The starting design was a 113-residue nanobody (VHH), modelled against a GIY-YIG domain-containing protein. Both chains are numbered sequentially, without an antibody numbering scheme.

Target: MNSGIAQPGKAEPQWYLYLLECQRGTYTGITNNLAKRYQAHCTGKGARYTRANPPIALLGAEPFEDRAAASRAEYQLKQQTPSQKRRWAKQWPIQLDAH

Starting nanobody: QVQLQESGGGLVQAGGSLRLSCAASGNTSSINRAGWYRQAPGKEREFVAAIGGSGYTRYADSVKGRFTISRDNAKNTVYLQMNSLKPEDTAVYYCASGYGDYWGQGTQVTVSS

This is the structural model for those sequences.
């Protein structure tokens, strides 16, 4: 995806709020490169939490116009119950290129 | 808390259109993310459309190109414009907040052949 390219009507999203299924529980984060960030989590280079608690799947990701919007949404999502986080993620299915 | 009230349902002939509304009252900041779901008799509730905090939208494959979700923040209202309706669209339509923690009571949409 080319960064900085605007499209008529709606700007191309630049940031994502995402939810990972991990061995125990979930992990919430934001990123401007979902595929790269997910791979980093899978290889132990993402976060201390996911190094100790490896991800199983990317459950979903909501697009945002910028980091500030994604950060505000991250704060709100982290305060939700595990059930609410999973329900939110089901509204935002995402497919990453798999090899 | 927030209360969600759907309206705009009814009986319509195939090929027709309806616009559903979901008005929020109470703590209305929770409507900045919303979704529409539907449940036909004997079937599980299924996702129809969602609108996110930055206004990006997502649709079920069965409604893409026919349904449009939109939001009017000044009115604390989310809409579902339904065009080219088919008998298969017959269901109770529910509005929900983006975290699924608040739901409306539903509005019946019936599409006759």
């Amino acid at each position: 995806m080319n960064s900085g390219i605007a499209q008529p009507g709606k700007a191309e999203p630049q940031w994502y709020l995402y939810l990972l299924e991990c061995q125990r529980g979930t992990y919430t984060g934001i990123t401007n490169n979902l595929a790269k960030r997910y791979q980093a989590h899978c290889t132990g280079k993402g976060a201390r939490y996911t190094r100790a608690n490896p991800p199983i799947a990317l459950l979903g990701a909501e697009p945002f116009e910028d980091r500030a919007a994604a950060s505000r949404a991250e704060y709100q999502l982290k305060q939700q119950t595990p059930s609410q986080k999973r329900r939110w993620a089901k509204q935002w299915p995402i497919q990453l290129d798999a090899h | 808390q927030v209360q969600l009230q759907e309206s705009g349902g009814g009986l319509v002939q195939a090929g027709g259109s309806l616009r559903l509304s979901c008005a929020a009252s109470g703590n209305t900041s929770s409507i900045n993310r919303a979704g529409w779901y539907r449940q036909a008799p004997g079937k599980e509730r299924e996702f129809v459309a969602a609108i996110g905090g930055s206004g990006y939208t997502r649709y079920a494959d069965s409604v893409k190109g026919r349904f449009t979700i939109s939001r009017d923040n000044a009115k604390n209202t989310v809409y579902l414009q339904m065009n080219s309706l088919k008998p298969e669209d017959t269901a109770v339509y529910y509005c929900a907040s983006g975290y699924g923690d608040y739901w409306g009571q539903g509005t019946q949409v019936t599409v006759s052949s």

The structures and binding effects were computed rather than measured, and may be mistaken.

In the nanobody's CDR1, Arg33 formed a salt bridge with the target's strand residue Glu62. In CDR2, Tyr56 lay against target Lys10, Pro13, Pro63 and Phe64, while Arg58 rested on target Trp92 and Pro93. From CDR3, Tyr99 reached a largely helical patch formed by target Leu77, Gln80, Gln84 and Trp88.

When G52D/G55R was introduced into the starting design, predicted binding fell sharply, and no reliable complex emerged. Gly52 had grazed target Glu62 and Trp92, and Gly55 target Lys10. Each replacement would put like charges close together, so repulsion was a plausible cause.

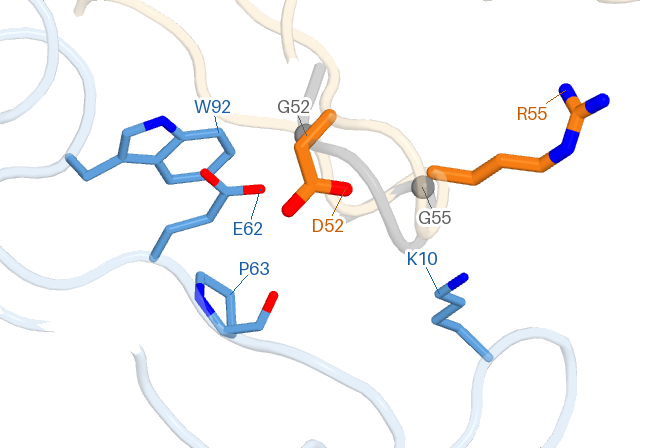
G52D/G55R laid onto the earlier pose near Lys10, Glu62 and Trp92, with old side chains gray, new ones orange and target residues blue. These views use one predicted model apiece and draw its polar contacts as dashes; a bond that most other predictions lack is treated as absent in the text.

The R58E/D101L variant was expected to bind far less tightly than the starting design and could not be placed with confidence. Arg58 had hydrogen-bonded to the backbone of target Pro93, and glutamate cannot donate such a bond. Asp101 had only brushed target Gln84.

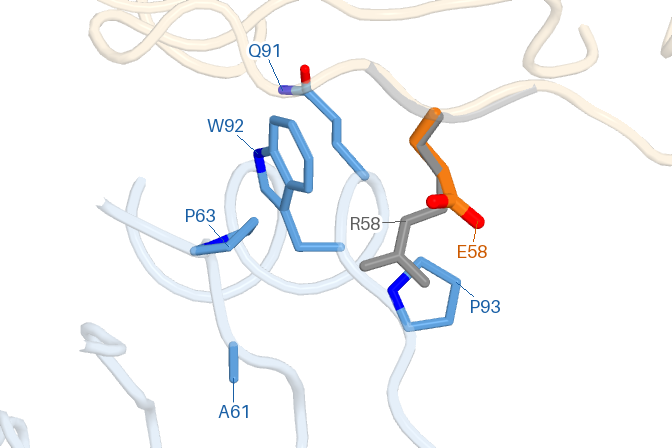
R58E overlaid on the earlier pose beside target Gln91, Trp92 and Pro93.

For Y56F/Y99F, computed binding was on par with the starting design. Phe56 stayed against target Pro13, Pro63 and Phe64 but lost the hydrogen bond to the Ala11 backbone. Phe99 still met target Leu77 and Trp88. The rings seemed to matter more than their hydroxyls, and neither replacement was kept.

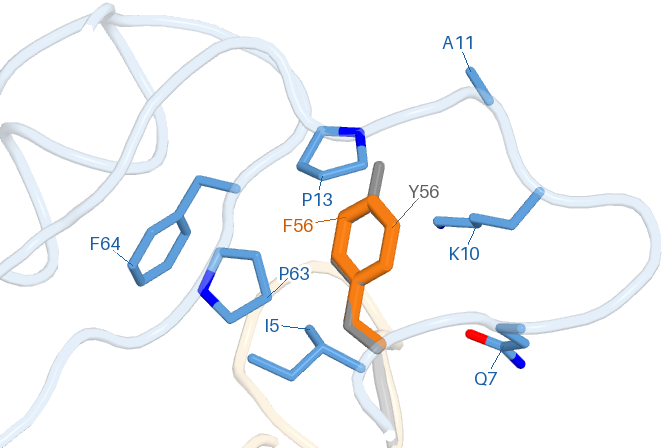
Y56F among target Lys10, Ala11, Pro13, Pro63 and Phe64.

Predicted binding by G55L/Y56W trailed that of the starting design. Trp56 gave up the contact with target Phe64 and the bond to Ala11, while Leu55 merely skimmed target Ala6 and Gln7. The larger ring may have fitted poorly, and new hydrogen bonds from the nanobody's Tyr37 and Asp101 did not compensate.

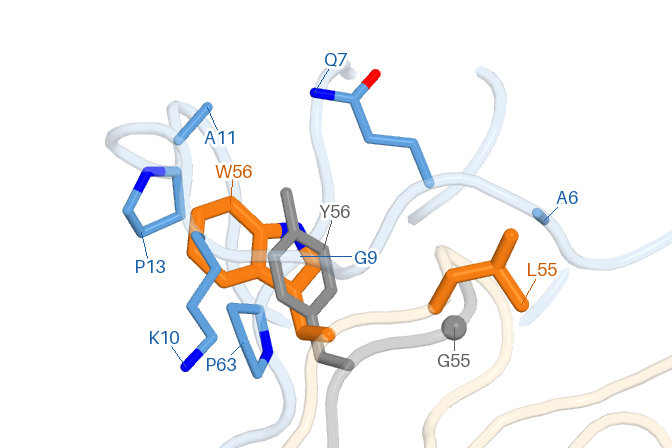
G55L/Y56W near target Ala6, Gln7, Lys10, Pro13 and Pro63.

The S54Q/Y56K variant was modelled as a much weaker binder, with no dependable pose. Ser54 had touched target Phe64 and bonded to the Glu65 backbone. Exchanging Tyr56 for a flexible, charged chain probably suited the proline-rich patch badly, though the glutamine may also have contributed.

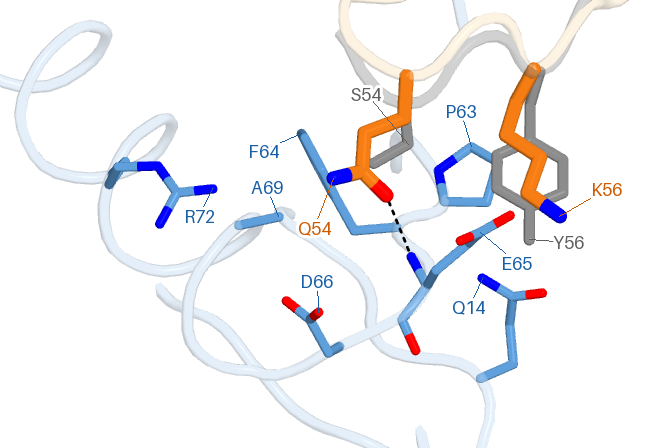
S54Q/Y56K with target Pro63, Phe64, Glu65 and Asp66.

With G53L/Y99F, predicted binding improved, and this became the best design so far. Leu53 kept the backbone hydrogen bond to target Glu62 and added nonpolar contact with target Phe64 and Ala73. Phe99 reproduced the tyrosine's contacts, making leucine the likelier source of the gain. The nanobody's Arg33 also reached target Trp88, and its Asp101 bonded to target Gln84.

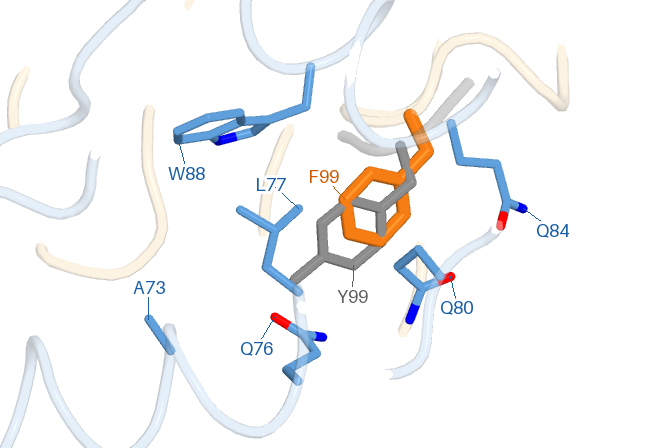
Y99F beside target Leu77, Gln80, Gln84 and Trp88.

R58E/S97L was expected to bind far more weakly than the best design so far, and its placement was unresolved. Arg58 had been bonding to the backbone of target Lys90 and Gln91, whose carbonyls would offer a carboxylate little. Leu97 might also have crowded target Gln91, which the serine had just touched.

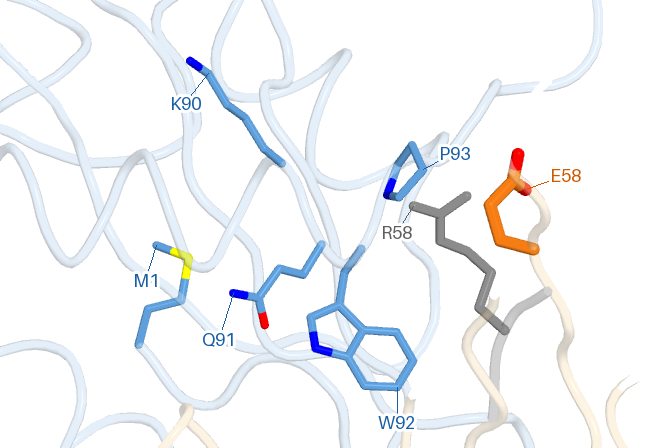
R58E near target Lys90, Gln91, Trp92 and Pro93.

For G35I/G52F, computed binding was also much weaker, without a credible complex. Gly35 had sat at the edge of target Gln91, and Gly52 beside target Glu62 and Trp92. A glycine that makes little contact may still be allowing a close approach, which either bulky replacement could have blocked.

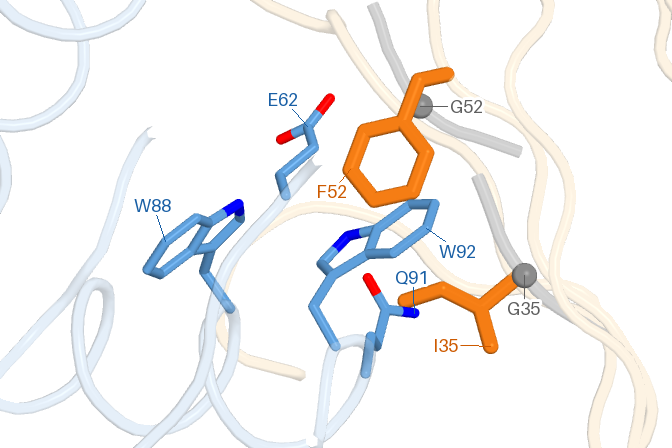
G35I/G52F superimposed on the earlier pose by target Glu62, Gln91 and Trp92.

Predicted binding by S54G/R58S surpassed that of the best design so far, and both replacements were carried forward. Gly54 retained a backbone bond to target Lys10 but gave up Phe64 and Glu65. Ser58 still bonded to the target's Gln91 backbone and touched Trp92. The nanobody's Gly98 gained a bond to target Gln91, while Asp101 lost its bond to target Gln84. Smaller residues perhaps let CDR2 settle more comfortably, although the contacts alone did not explain the gain.

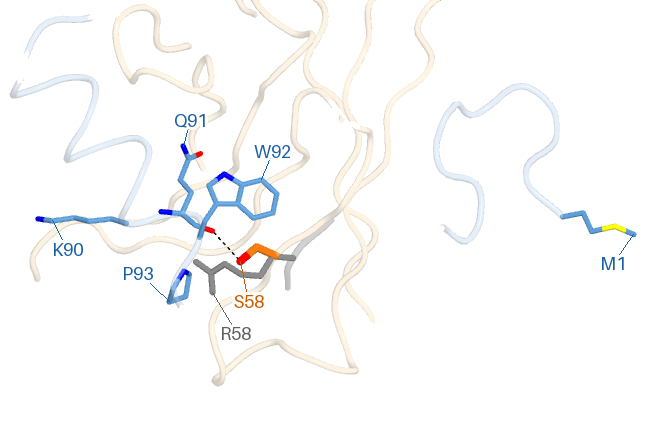
R58S beside target Lys90, Gln91, Trp92 and Pro93.

The Y56M/G98W variant appeared far weaker in the modelling and found no convincing pose. Methionine removed both the ring at 56 and its bond to target Ala11. Tryptophan added great bulk where the Gly98 backbone had met target Gln91. Either could have been responsible.

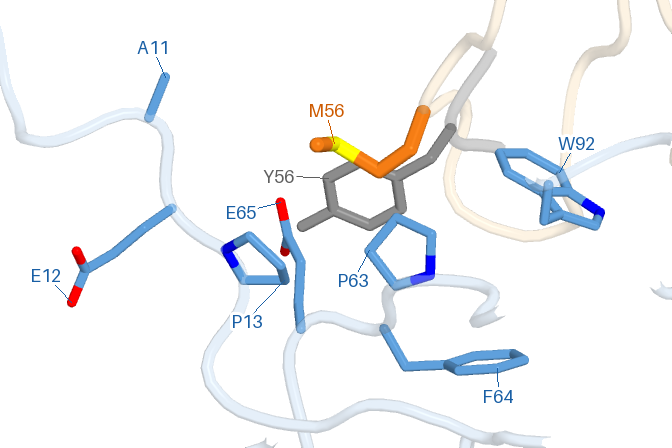
Y56M with target Ala11, Pro13, Pro63 and Phe64.

When I51S/G52H was introduced, predicted binding dropped steeply, and the complex was again uncertain. Both original residues had lightly touched target Trp92. Histidine was another sizeable side chain in place of Gly52, suggesting a shortage of room, though losing Ile51 could also have unsettled the loop.

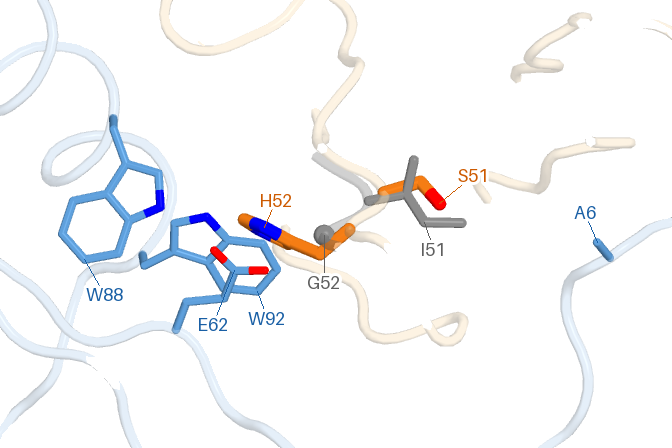
I51S/G52H laid onto the earlier pose near target Glu62, Trp88 and Trp92.

A34M/F99Y was expected to bind about as well as the best design so far and was not adopted. Met34, like the alanine, only grazed target Gln91. Tyr99 occupied much the same patch as phenylalanine, trading contact with target Gln76 for a backbone bond to Arg87. Again, either ring seemed acceptable.

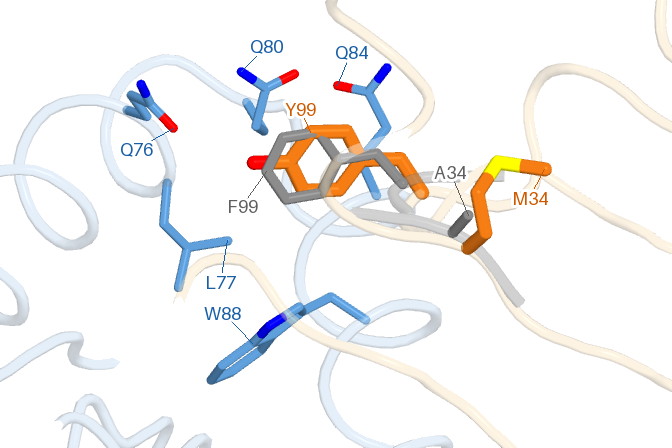
A34M/F99Y, with target Gln76, Leu77, Gln80, Gln84 and Trp88 drawn.

For R33G/F99S, computed binding was weaker. Gly33 lost the salt bridge to target Glu62, the hydrogen bond to Gln76 and the contact with Trp88. Ser99 was too small to cover the helical patch, and Leu53 lost touch with target Phe64. With both side chains cut back, the cost could not be divided between them.

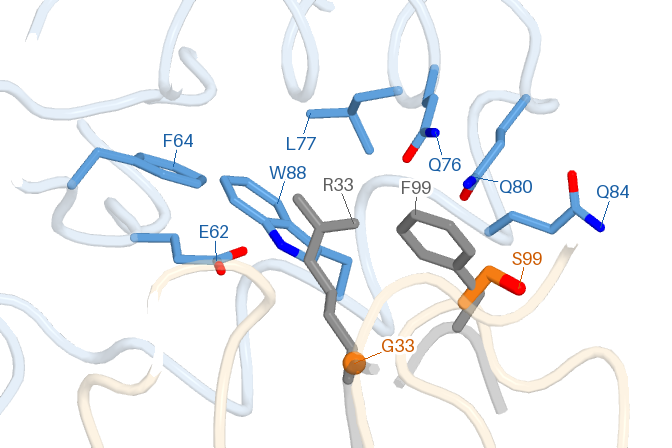
R33G/F99S near target Glu62, Gln76, Leu77 and Trp88.

Predicted binding by S58L/Y59N fell short of the best design so far. Leu58 lay against target Trp92 and Pro93 but could not make serine's hydrogen bond to the Gln91 backbone, and the nanobody's Gly98 lost its bond to that residue too. Asn59, like the tyrosine, was peripheral. Extra nonpolar contact apparently did not repay the lost bonds.

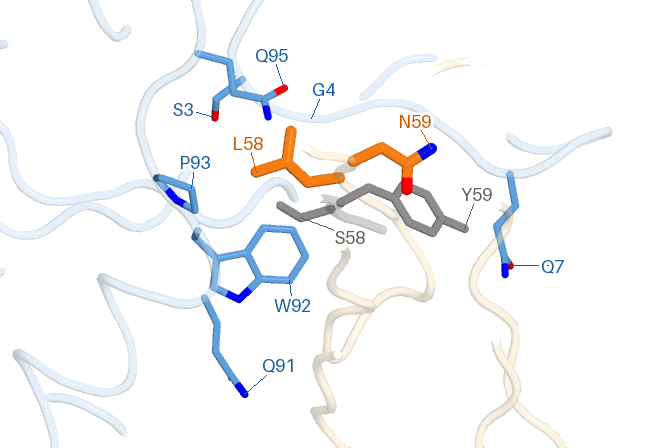
S58L/Y59N with target Gln7, Gln91, Trp92, Pro93 and Gln95.

The G52K/D101N variant was modelled as a far weaker binder, in a shifted pose. Lys52 formed a salt bridge with target Glu62 and touched Phe64 and Trp92, while Asn101 remained marginal. However, Leu53 lost its backbone bond to target Glu62, and Arg33 its bond to target Gln76. Even a complementary charge at 52 seemed to displace its neighbours.

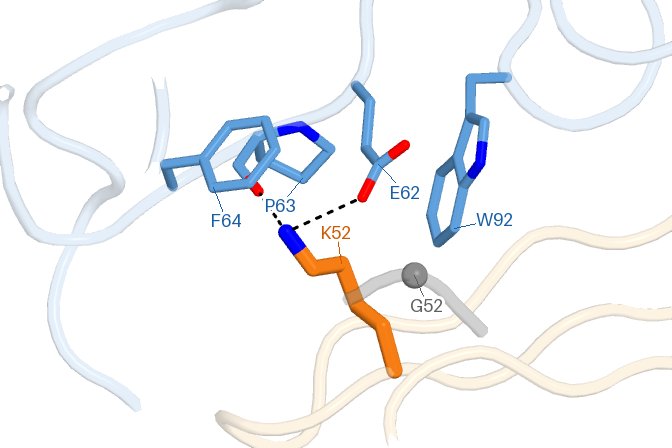
G52K among target Glu62, Pro63, Phe64 and Trp92.

With T57G/G100P, predicted binding strengthened, making this the best design so far. Thr57 had just brushed target Trp92, whereas Gly57 formed a main-chain hydrogen bond with target Ile5. Pro100 turned a glancing contact with target Arg87 into a backbone bond. Phe99 bonded to the target's Trp88 backbone and Asp101 engaged target Gln84 and Arg87, although Gly98 released target Gln91. Glycine may have freed one loop while proline stiffened the other, but neither was tested alone.

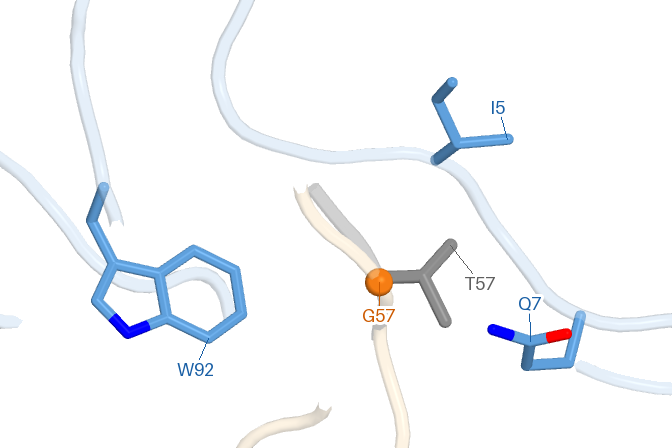
T57G near target Ile5, Gln7 and Trp92.

R33T/F99H was expected to bind much less tightly than the best design so far. Thr33 could replace neither the salt bridge to target Glu62 nor the bond to Gln76. The smaller, more polar His99 kept its backbone bond to target Trp88 but lost Gln76 and Leu77, and Leu53 again parted from target Phe64.

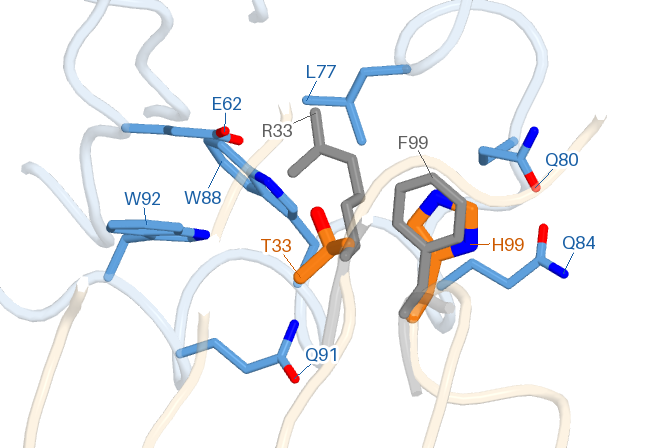
R33T/F99H with target Glu62, Leu77, Gln80, Gln84 and Trp88.

For A50L/G55N, computed binding was weaker than for the best design so far. Leu50 added target Trp92 to alanine's contact with Gln91, while Asn55 stayed on the fringe of target Gln7 and Lys10. Meanwhile, framework Phe47 left target Gln91, and Phe99 moved from target Gln76 and Leu77 toward Arg87. The leucine may have wedged the surfaces apart.

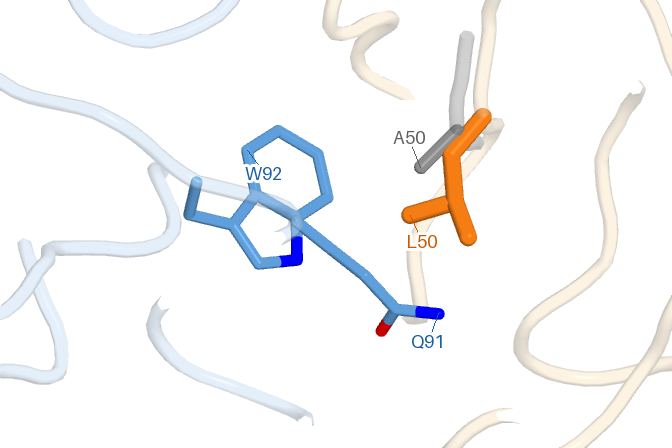
A50L beside target Gln91 and Trp92.

The best design overall carried G53L/S54G/T57G/R58S/Y99F/G100P. It was predicted to bind far better than the starting design, with a confidently modelled interface.

Final nanobody: QVQLQESGGGLVQAGGSLRLSCAASGNTSSINRAGWYRQAPGKEREFVAAIGLGGYGSYADSVKGRFTISRDNAKNTVYLQMNSLKPEDTAVYYCASGFPDYWGQGTQVTVSS

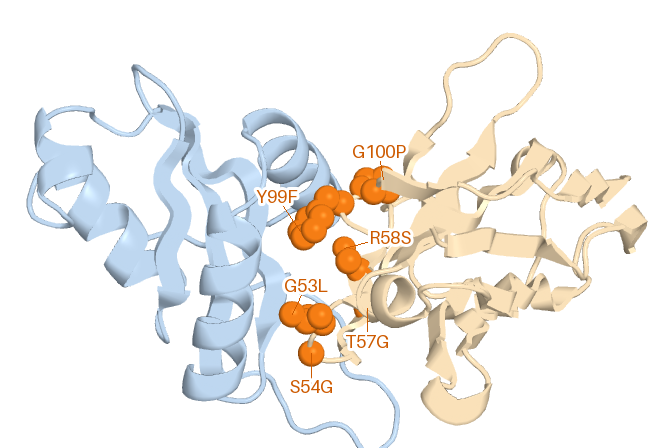
The final complex, with the target pale blue, the nanobody pale orange and side chains that differ from the start as orange spheres.

Every variant paired two replacements, so the preferences at single positions remain inferences. The predictions favored Arg33 opposite target Glu62, a leucine at 53 against target Phe64 and Ala73, and tyrosine or phenylalanine at both 56 and 99. The first ring covered target Pro13, Pro63 and Phe64, and the second the helical patch around target Leu77 and Trp88.

Around these anchors, the models preferred a compact CDR2, with glycines at 54 and 57 bonding through their backbones to the target's N-terminal loop, and a small hydrogen-bonding serine at 58 beside target Gln91 and Trp92. In CDR3, they favored Pro100 and Asp101 facing target Arg87, with the aspartate also reaching target Gln84.

The predictions argued against replacing Gly52, putting glutamate at 58, shortening Arg33 or giving up either six-membered ring. They also discouraged added bulk at nanobody positions 35, 50, 55, 97 and 98, where small residues seemed to let the two surfaces meet.